Mutating a minibinder against a Bacteroidaceae acetyltransferase

The target was an acetyltransferase from Bacteroidaceae, possibly a single domain of it.

Target sequence: MTGFRMYSLENTTKWLTRLEVSVTIGNNIYFGADCTVLKGVSIGDNCIIGAGSVVTKSIPPNSVAVGNPCKVIYSLDEYFAKRLKEAPLEAKENVIAFYNKYGRYPNENELTEEAIYYSDSQRFTPHNFKFSSYQEFLDWCKNDN

Starting binder sequence: MKLRAVEKNNQVFIVVGEPEILPDGSLIIENADVLTMKVSEFTEETEKKYREIAKEKGLEFEVVRYR

All structures and binding outcomes described here were computed, not measured.

Round 1 made T36A and K38P in the binder's fifth strand. Thr36 had packed against the target's Phe31 and Cys35 and hydrogen-bonded to the Cys35 backbone, while Lys38 had hydrogen-bonded to the target's Tyr30. The variant's predicted affinity came out ahead of the starting design's, and it became the parent, the design on which further mutations were made. Ala36 kept the Phe31 contact and the backbone pairing with Cys35, and Pro38 settled against the target's Gly32. Binder Glu41 now touched the target's Ala33 and no longer sat near the like charge of its Asp34. A closer fit and less repulsion may have outweighed the lost hydrogen bonds.

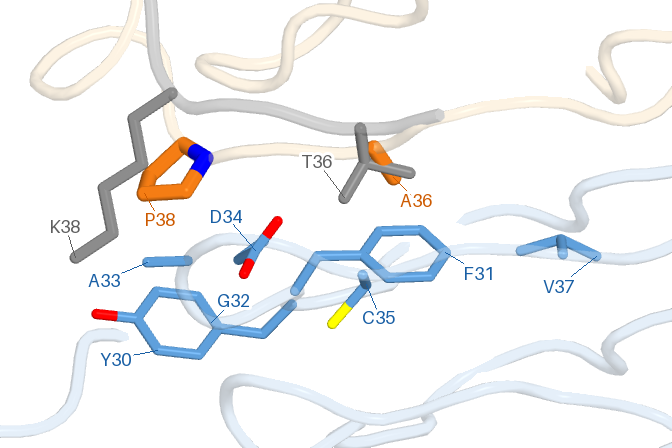
T36A and K38P near target Tyr30, Phe31, Gly32 and Cys35, with old side chains gray, new ones orange and target residues blue. These views use one predicted model apiece and draw its polar contacts as dashes; a bond that most other predictions lack is treated as absent in the text.

Round 2 tried L27V in the fourth strand and L35F in the fifth. Leu27 had paired backbone to backbone with the target's Ile25, and Leu35 had rested on its Thr36. With both applied, predicted binding went down. Val27 kept the pairing, but Phe35 only grazed the target's Cys35 and Thr36, and binder Ile28 left the target's Ser22. Looser packing was a plausible cause.

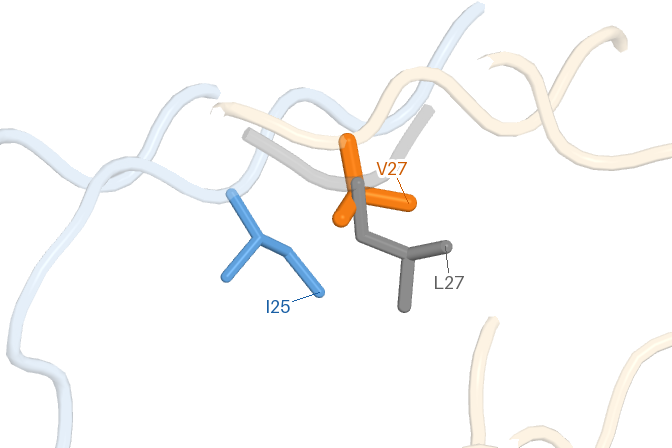
L27V beside target Ile25.

Round 3 combined L35F with the loop mutation E41Q. In the parent, Leu35 lay against the target's Thr36 and Glu41 against its Ala33. The computed verdict was neutral, so the parent stayed. Phe35 packed on the target's Asp34 and Cys35, and Gln41 added hydrogen bonds to Asp34, with no net benefit. This hinted that L27V had caused the previous loss, unless E41Q was masking a cost of L35F.

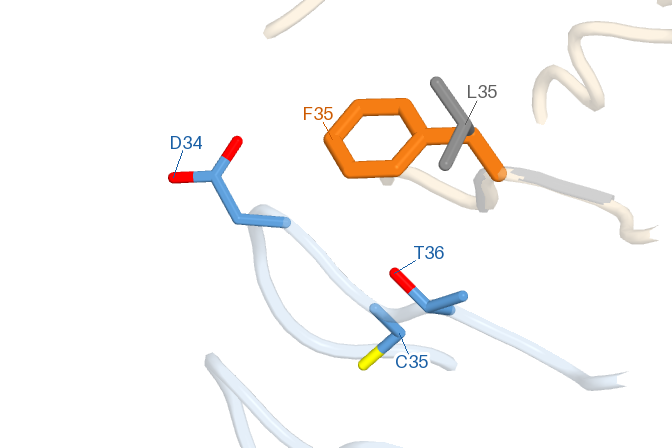
L35F with target Asp34, Cys35 and Thr36.

Round 4 introduced F13L in the second strand and D24L in a loop. Phe13 had packed against the target's Ile25 and Phe31, and the Asp24 backbone had hydrogen-bonded to its Asn27. For this pair, predicted binding fell sharply. Leu24 kept the backbone bond, but Leu13 reached only Phe31. An aromatic ring may be needed to span both hydrophobic residues, though replacing the loop's aspartate with a greasy residue could also have hurt.

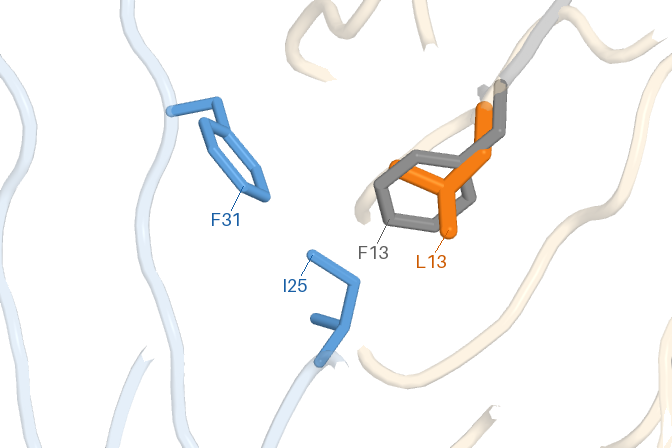
F13L with target Ile25 and Phe31.

Round 5 made A32L and A36S. Ala32, in a loop, had lightly brushed the target's Val21, Val23 and Lys39, while Ala36 had packed on its Phe31 and paired with Cys35. As a result of these mutations, predicted affinity decreased steeply. No reliable bound arrangement emerged, leaving no contacts to inspect. Leucine may have crowded the loop, or serine may have suited the nonpolar Phe31 poorly.

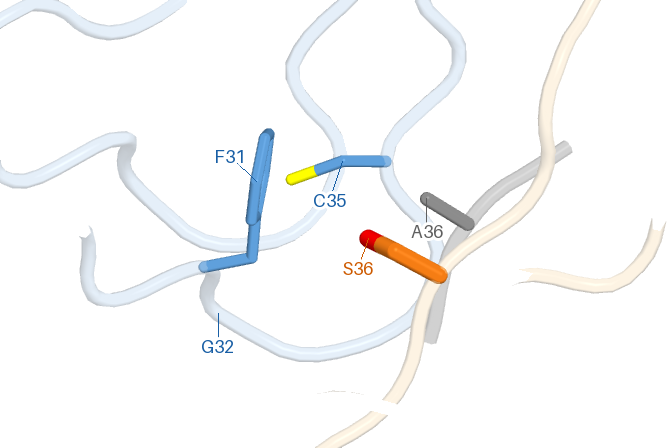
A36S with target Phe31, Gly32 and Cys35.

Round 6 tested N9E in a loop and Q11N in the second strand. Asn9 had made no lasting target contact, whereas Gln11 had packed on the target's Tyr30 and Phe31 and hydrogen-bonded to the Phe31 backbone. Set against the parent, the variant came out ahead in predicted affinity and replaced it. The shorter Asn11 hydrogen-bonded to the backbone at both Ile29 and Phe31 of the target. Glu9 packed on the target's Asn27 and bonded to its Asn28 backbone, and binder Lys8 gained a bond to Asn27. Together, the mutations seemed to fasten this stretch to the target's exposed backbone.

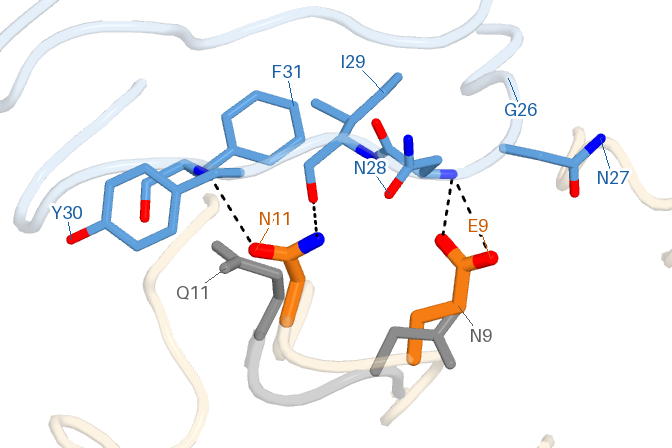
Q11N and N9E along target residues Gly26 to Phe31.

Round 7 paired F13H with A32K. Phe13 had spanned the target's Ile25 and Phe31, and Ala32 had sat just within reach of its Val21, Val23 and Lys39. With these applied, predicted binding dropped a long way, and the complex could not be modelled with confidence. Histidine is smaller and more polar than phenylalanine, and lysine might have been repelled by the target's Lys39, so either could have been responsible.

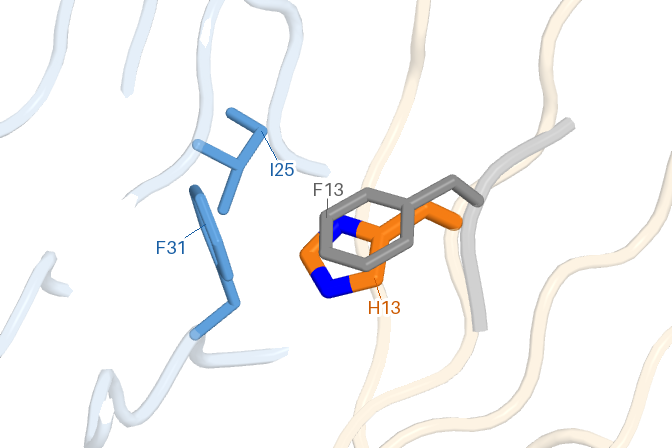
F13H, laid onto the parent's pose, with target Ile25 and Phe31.

Round 8 made N11F and, in the fourth strand, E30R. Asn11 had bonded to the target's backbone at Ile29 and Phe31, and Glu30 had formed a salt bridge with its helical Arg18. The computed verdict was a loss. Phe11 packed on the target's Tyr30 and Phe31 but had no side-chain amide for hydrogen bonding, and binder Lys8 and Glu9 lost their contacts. Arg30 also placed a positive charge near Arg18. Both changes probably counted against the variant.

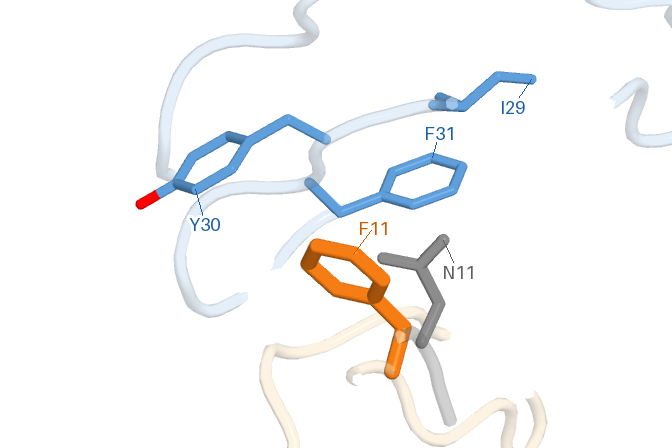
N11F with target Ile29, Tyr30 and Phe31.

Round 9 tried I29H in the fourth strand with P38M. Binder Ile29 had paired with the backbone of the target's Val23, and Pro38 had rested on its Gly32. Here predicted binding went down markedly. His29 kept the pairing, Met38 lay against the target's Tyr30 instead, and binder Asn11 lost its bond to the Phe31 backbone. Histidine favors strands less than isoleucine does, and methionine may have disturbed Asn11, but the effects could not be separated.

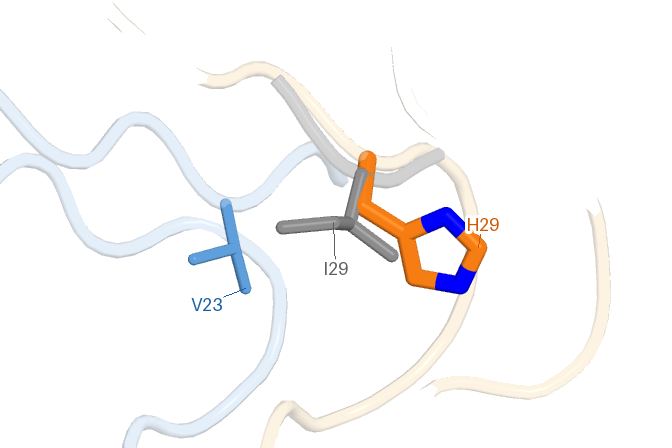
I29H beside target Val23.

Round 10 introduced L27F and A32V. Leu27 had paired with the target's Ile25, and Ala32 had skimmed its Val21, Val23 and Lys39. After these mutations, predicted affinity held, and the parent was kept. Phe27 added packing on Ile25, while Val32 touched the target as lightly as alanine had. Both positions apparently tolerated a somewhat larger nonpolar side chain.

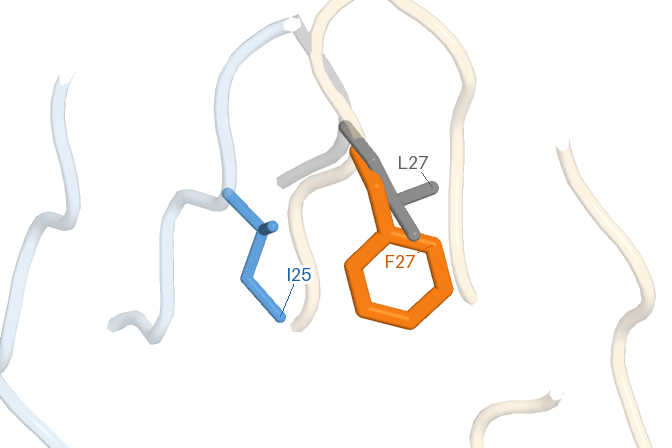
L27F beside target Ile25.

Round 11 made E9N and N11R. Glu9 had contacted the target's Asn27 and Asn28, and Asn11 the backbone of its Ile29 and Phe31. The variant's predicted affinity came out far behind the parent's. Asn9 found no stable partner, binder Lys8 let go of Asn27, and Arg11 packed on the target's Tyr30 and Phe31 without bonding to the backbone. Dismantling the polar network from round 6 was the likely cause.

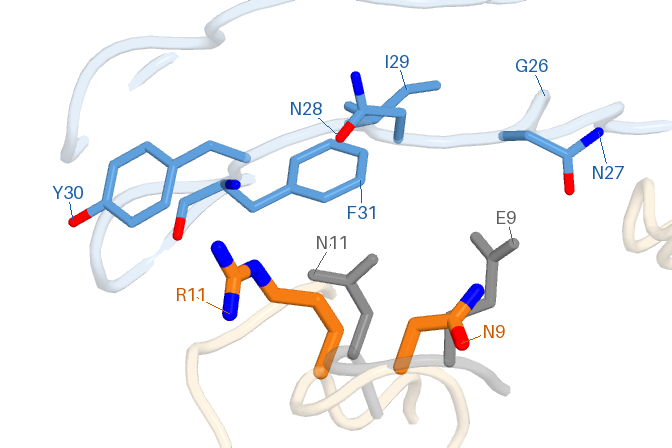
N11R and E9N along target residues Gly26 to Phe31.

Round 12 combined F13Q with M37T in the fifth strand. Phe13 had covered the target's Ile25 and Phe31, whereas Met37 had only grazed its Phe31 and Gly32. With both applied, predicted binding fell heavily, and no trustworthy complex was obtained. Every replacement of Phe13 had now accompanied a large loss, which suggested that the ring mattered, although it was never changed alone.

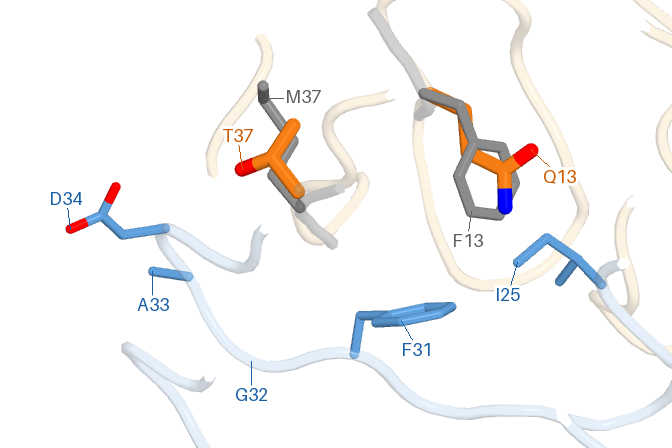
M37T and F13Q, laid onto the parent's pose, with target Ile25 and Phe31 to Asp34.

Round 13 tested I28M and E30P in the fourth strand. Both old residues had packed on the target's Arg18, with Glu30 also forming the salt bridge. The computed verdict was neutral, and the parent remained. Met28 packed on the target's Ser22, which Pro30 scarcely touched, and binder Lys8 lost its bond to Asn27. Neither that bond nor the salt bridge therefore looked essential, though Met28 may have compensated.

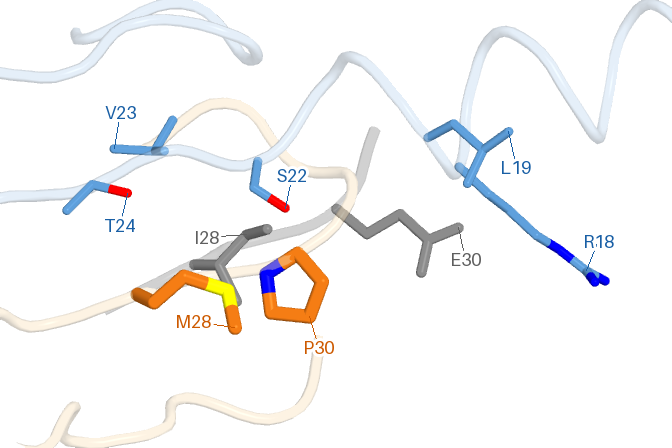
I28M and E30P with target Arg18, Leu19, Ser22, Val23 and Thr24.

Round 14 made N11I and the loop mutation D33M. Asn11 had bonded to the target's Ile29 and Phe31 backbone, while Asp33 had packed on its Leu38 and bonded to the Lys39 backbone. For this variant, predicted binding went down. Ile11 still touched the target's Phe31, and Met33 lay on its Thr36 and Leu38, but the hydrogen bonds were gone. Nonpolar packing seemed a poor substitute where the target offered backbone polar groups.

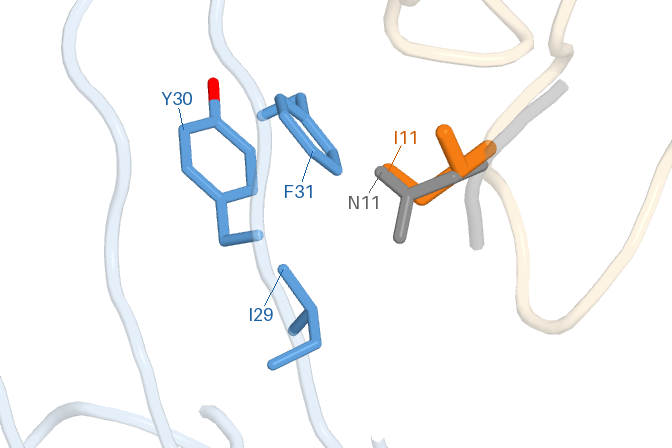
N11I with target Ile29, Tyr30 and Phe31.

Round 15 tried E9R and L27N. Glu9 had engaged the target's Asn27 and Asn28, and Leu27 had paired with its Ile25. As a result of the pair, predicted affinity decreased greatly. Arg9 made no lasting contact, and binder Lys8 lost its bond, while binder Ser26 came to rest on the target's Gly26. The backbone pairing at position 27 survived, so the loss may have reflected the detached loop, a polar side chain beside Ile25, or both.

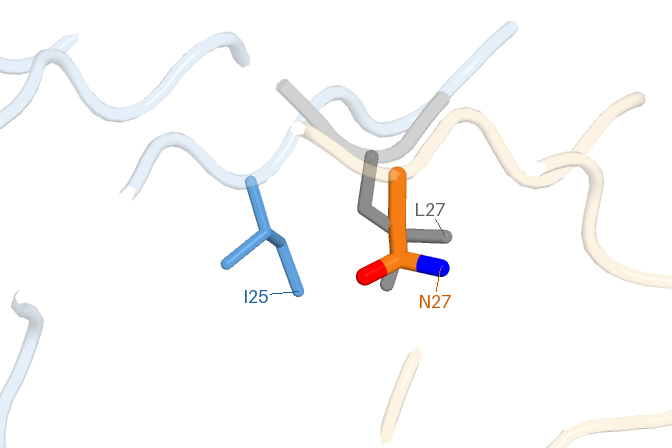
L27N beside target Ile25.

Round 16 introduced E9Q and E30G. Glu9 had packed on the target's Asn27 and bonded to Asn28, and Glu30 had bridged to its Arg18. In predicted affinity, the variant came out far behind the parent, with no dependable bound structure. Since proline had been tolerated at position 30, the missing salt bridge alone was an unlikely explanation. Glycine may have loosened the strand, or position 9 may have needed its negative charge.

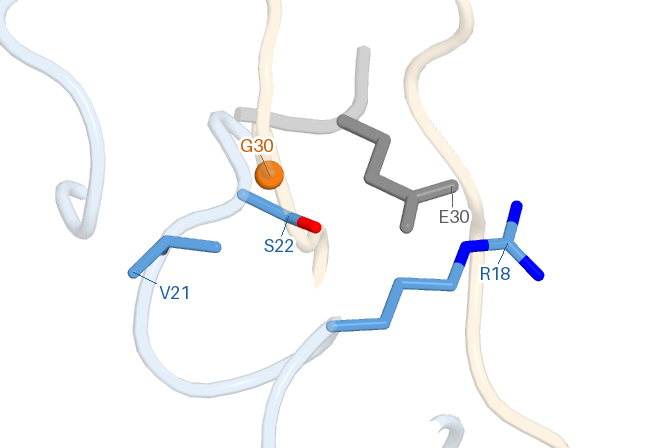
E30G, laid onto the parent's pose, with target Arg18, Val21 and Ser22.

Round 17 made K8Q in the first strand and L27H. Lys8 had hydrogen-bonded to the target's Asn27, and Leu27 had paired with its Ile25. With these applied, predicted binding went down sharply. Gln8 had no steady partner and binder Glu9 lost its contacts, while Ser26 again met the target's Gly26. His27 kept the backbone pairing. As in round 15, a released loop coincided with a polar residue at position 27, and either could explain the result.

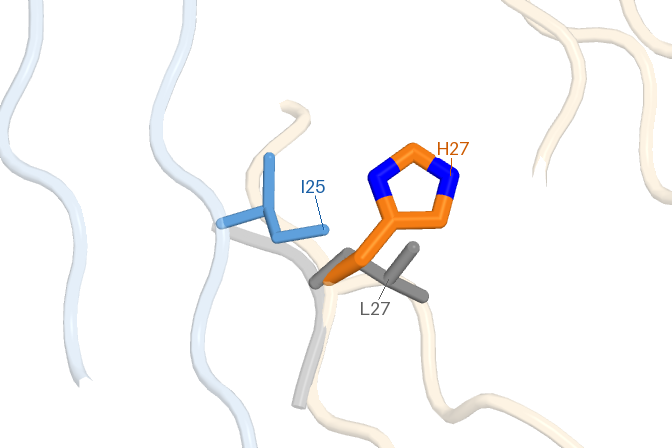
L27H beside target Ile25.

The best design overall came from round 6 and carried N9E, Q11N, T36A and K38P. It was predicted to bind far better than the starting design, with a confidently modelled interface.

Final binder sequence: MKLRAVEKENNVFIVVGEPEILPDGSLIIENADVLAMPVSEFTEETEKKYREIAKEKGLEFEVVRYR

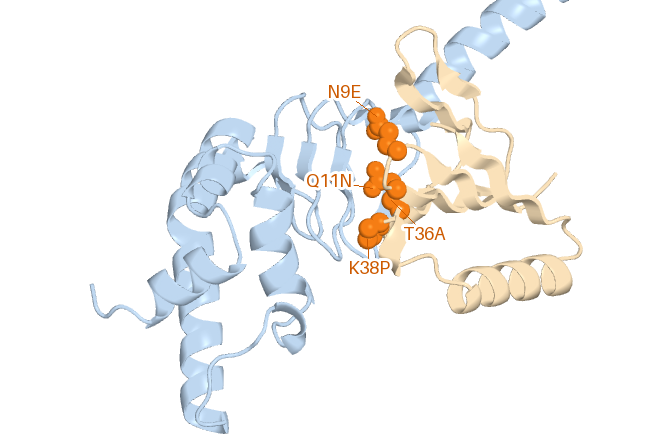
The final complex, with the target pale blue, the binder pale orange and side chains that differ from the start as orange spheres.

The predictions favored a binder that paired its backbone with the target's strands: binder positions 27, 29 and 31 with target Ile25, Val23 and Val21, and positions 34 and 36 with target Val37 and Cys35. On that framework they favored phenylalanine at 13 across the target's Ile25 and Phe31, leucine or phenylalanine at 27, isoleucine at 29, a small nonpolar residue at 32, and alanine at 36 together with proline at 38. Where the target exposed polar groups, they favored hydrogen-bonding partners: Lys8 and Glu9 at its Asn27 and Asn28, the short Asn11 at its Ile29 and Phe31 backbone, and Asp33 at its Lys39 backbone. The salt bridge from Glu30 to the target's Arg18 appeared dispensable.

The predictions disfavored replacing Phe13 or Glu9, long or nonpolar side chains at 11, polar residues or valine at 27, large residues at 32, and arginine or glycine at 30. Because mutations always came in pairs, these preferences remained inferences, strongest where several substitutions at one position pointed the same way.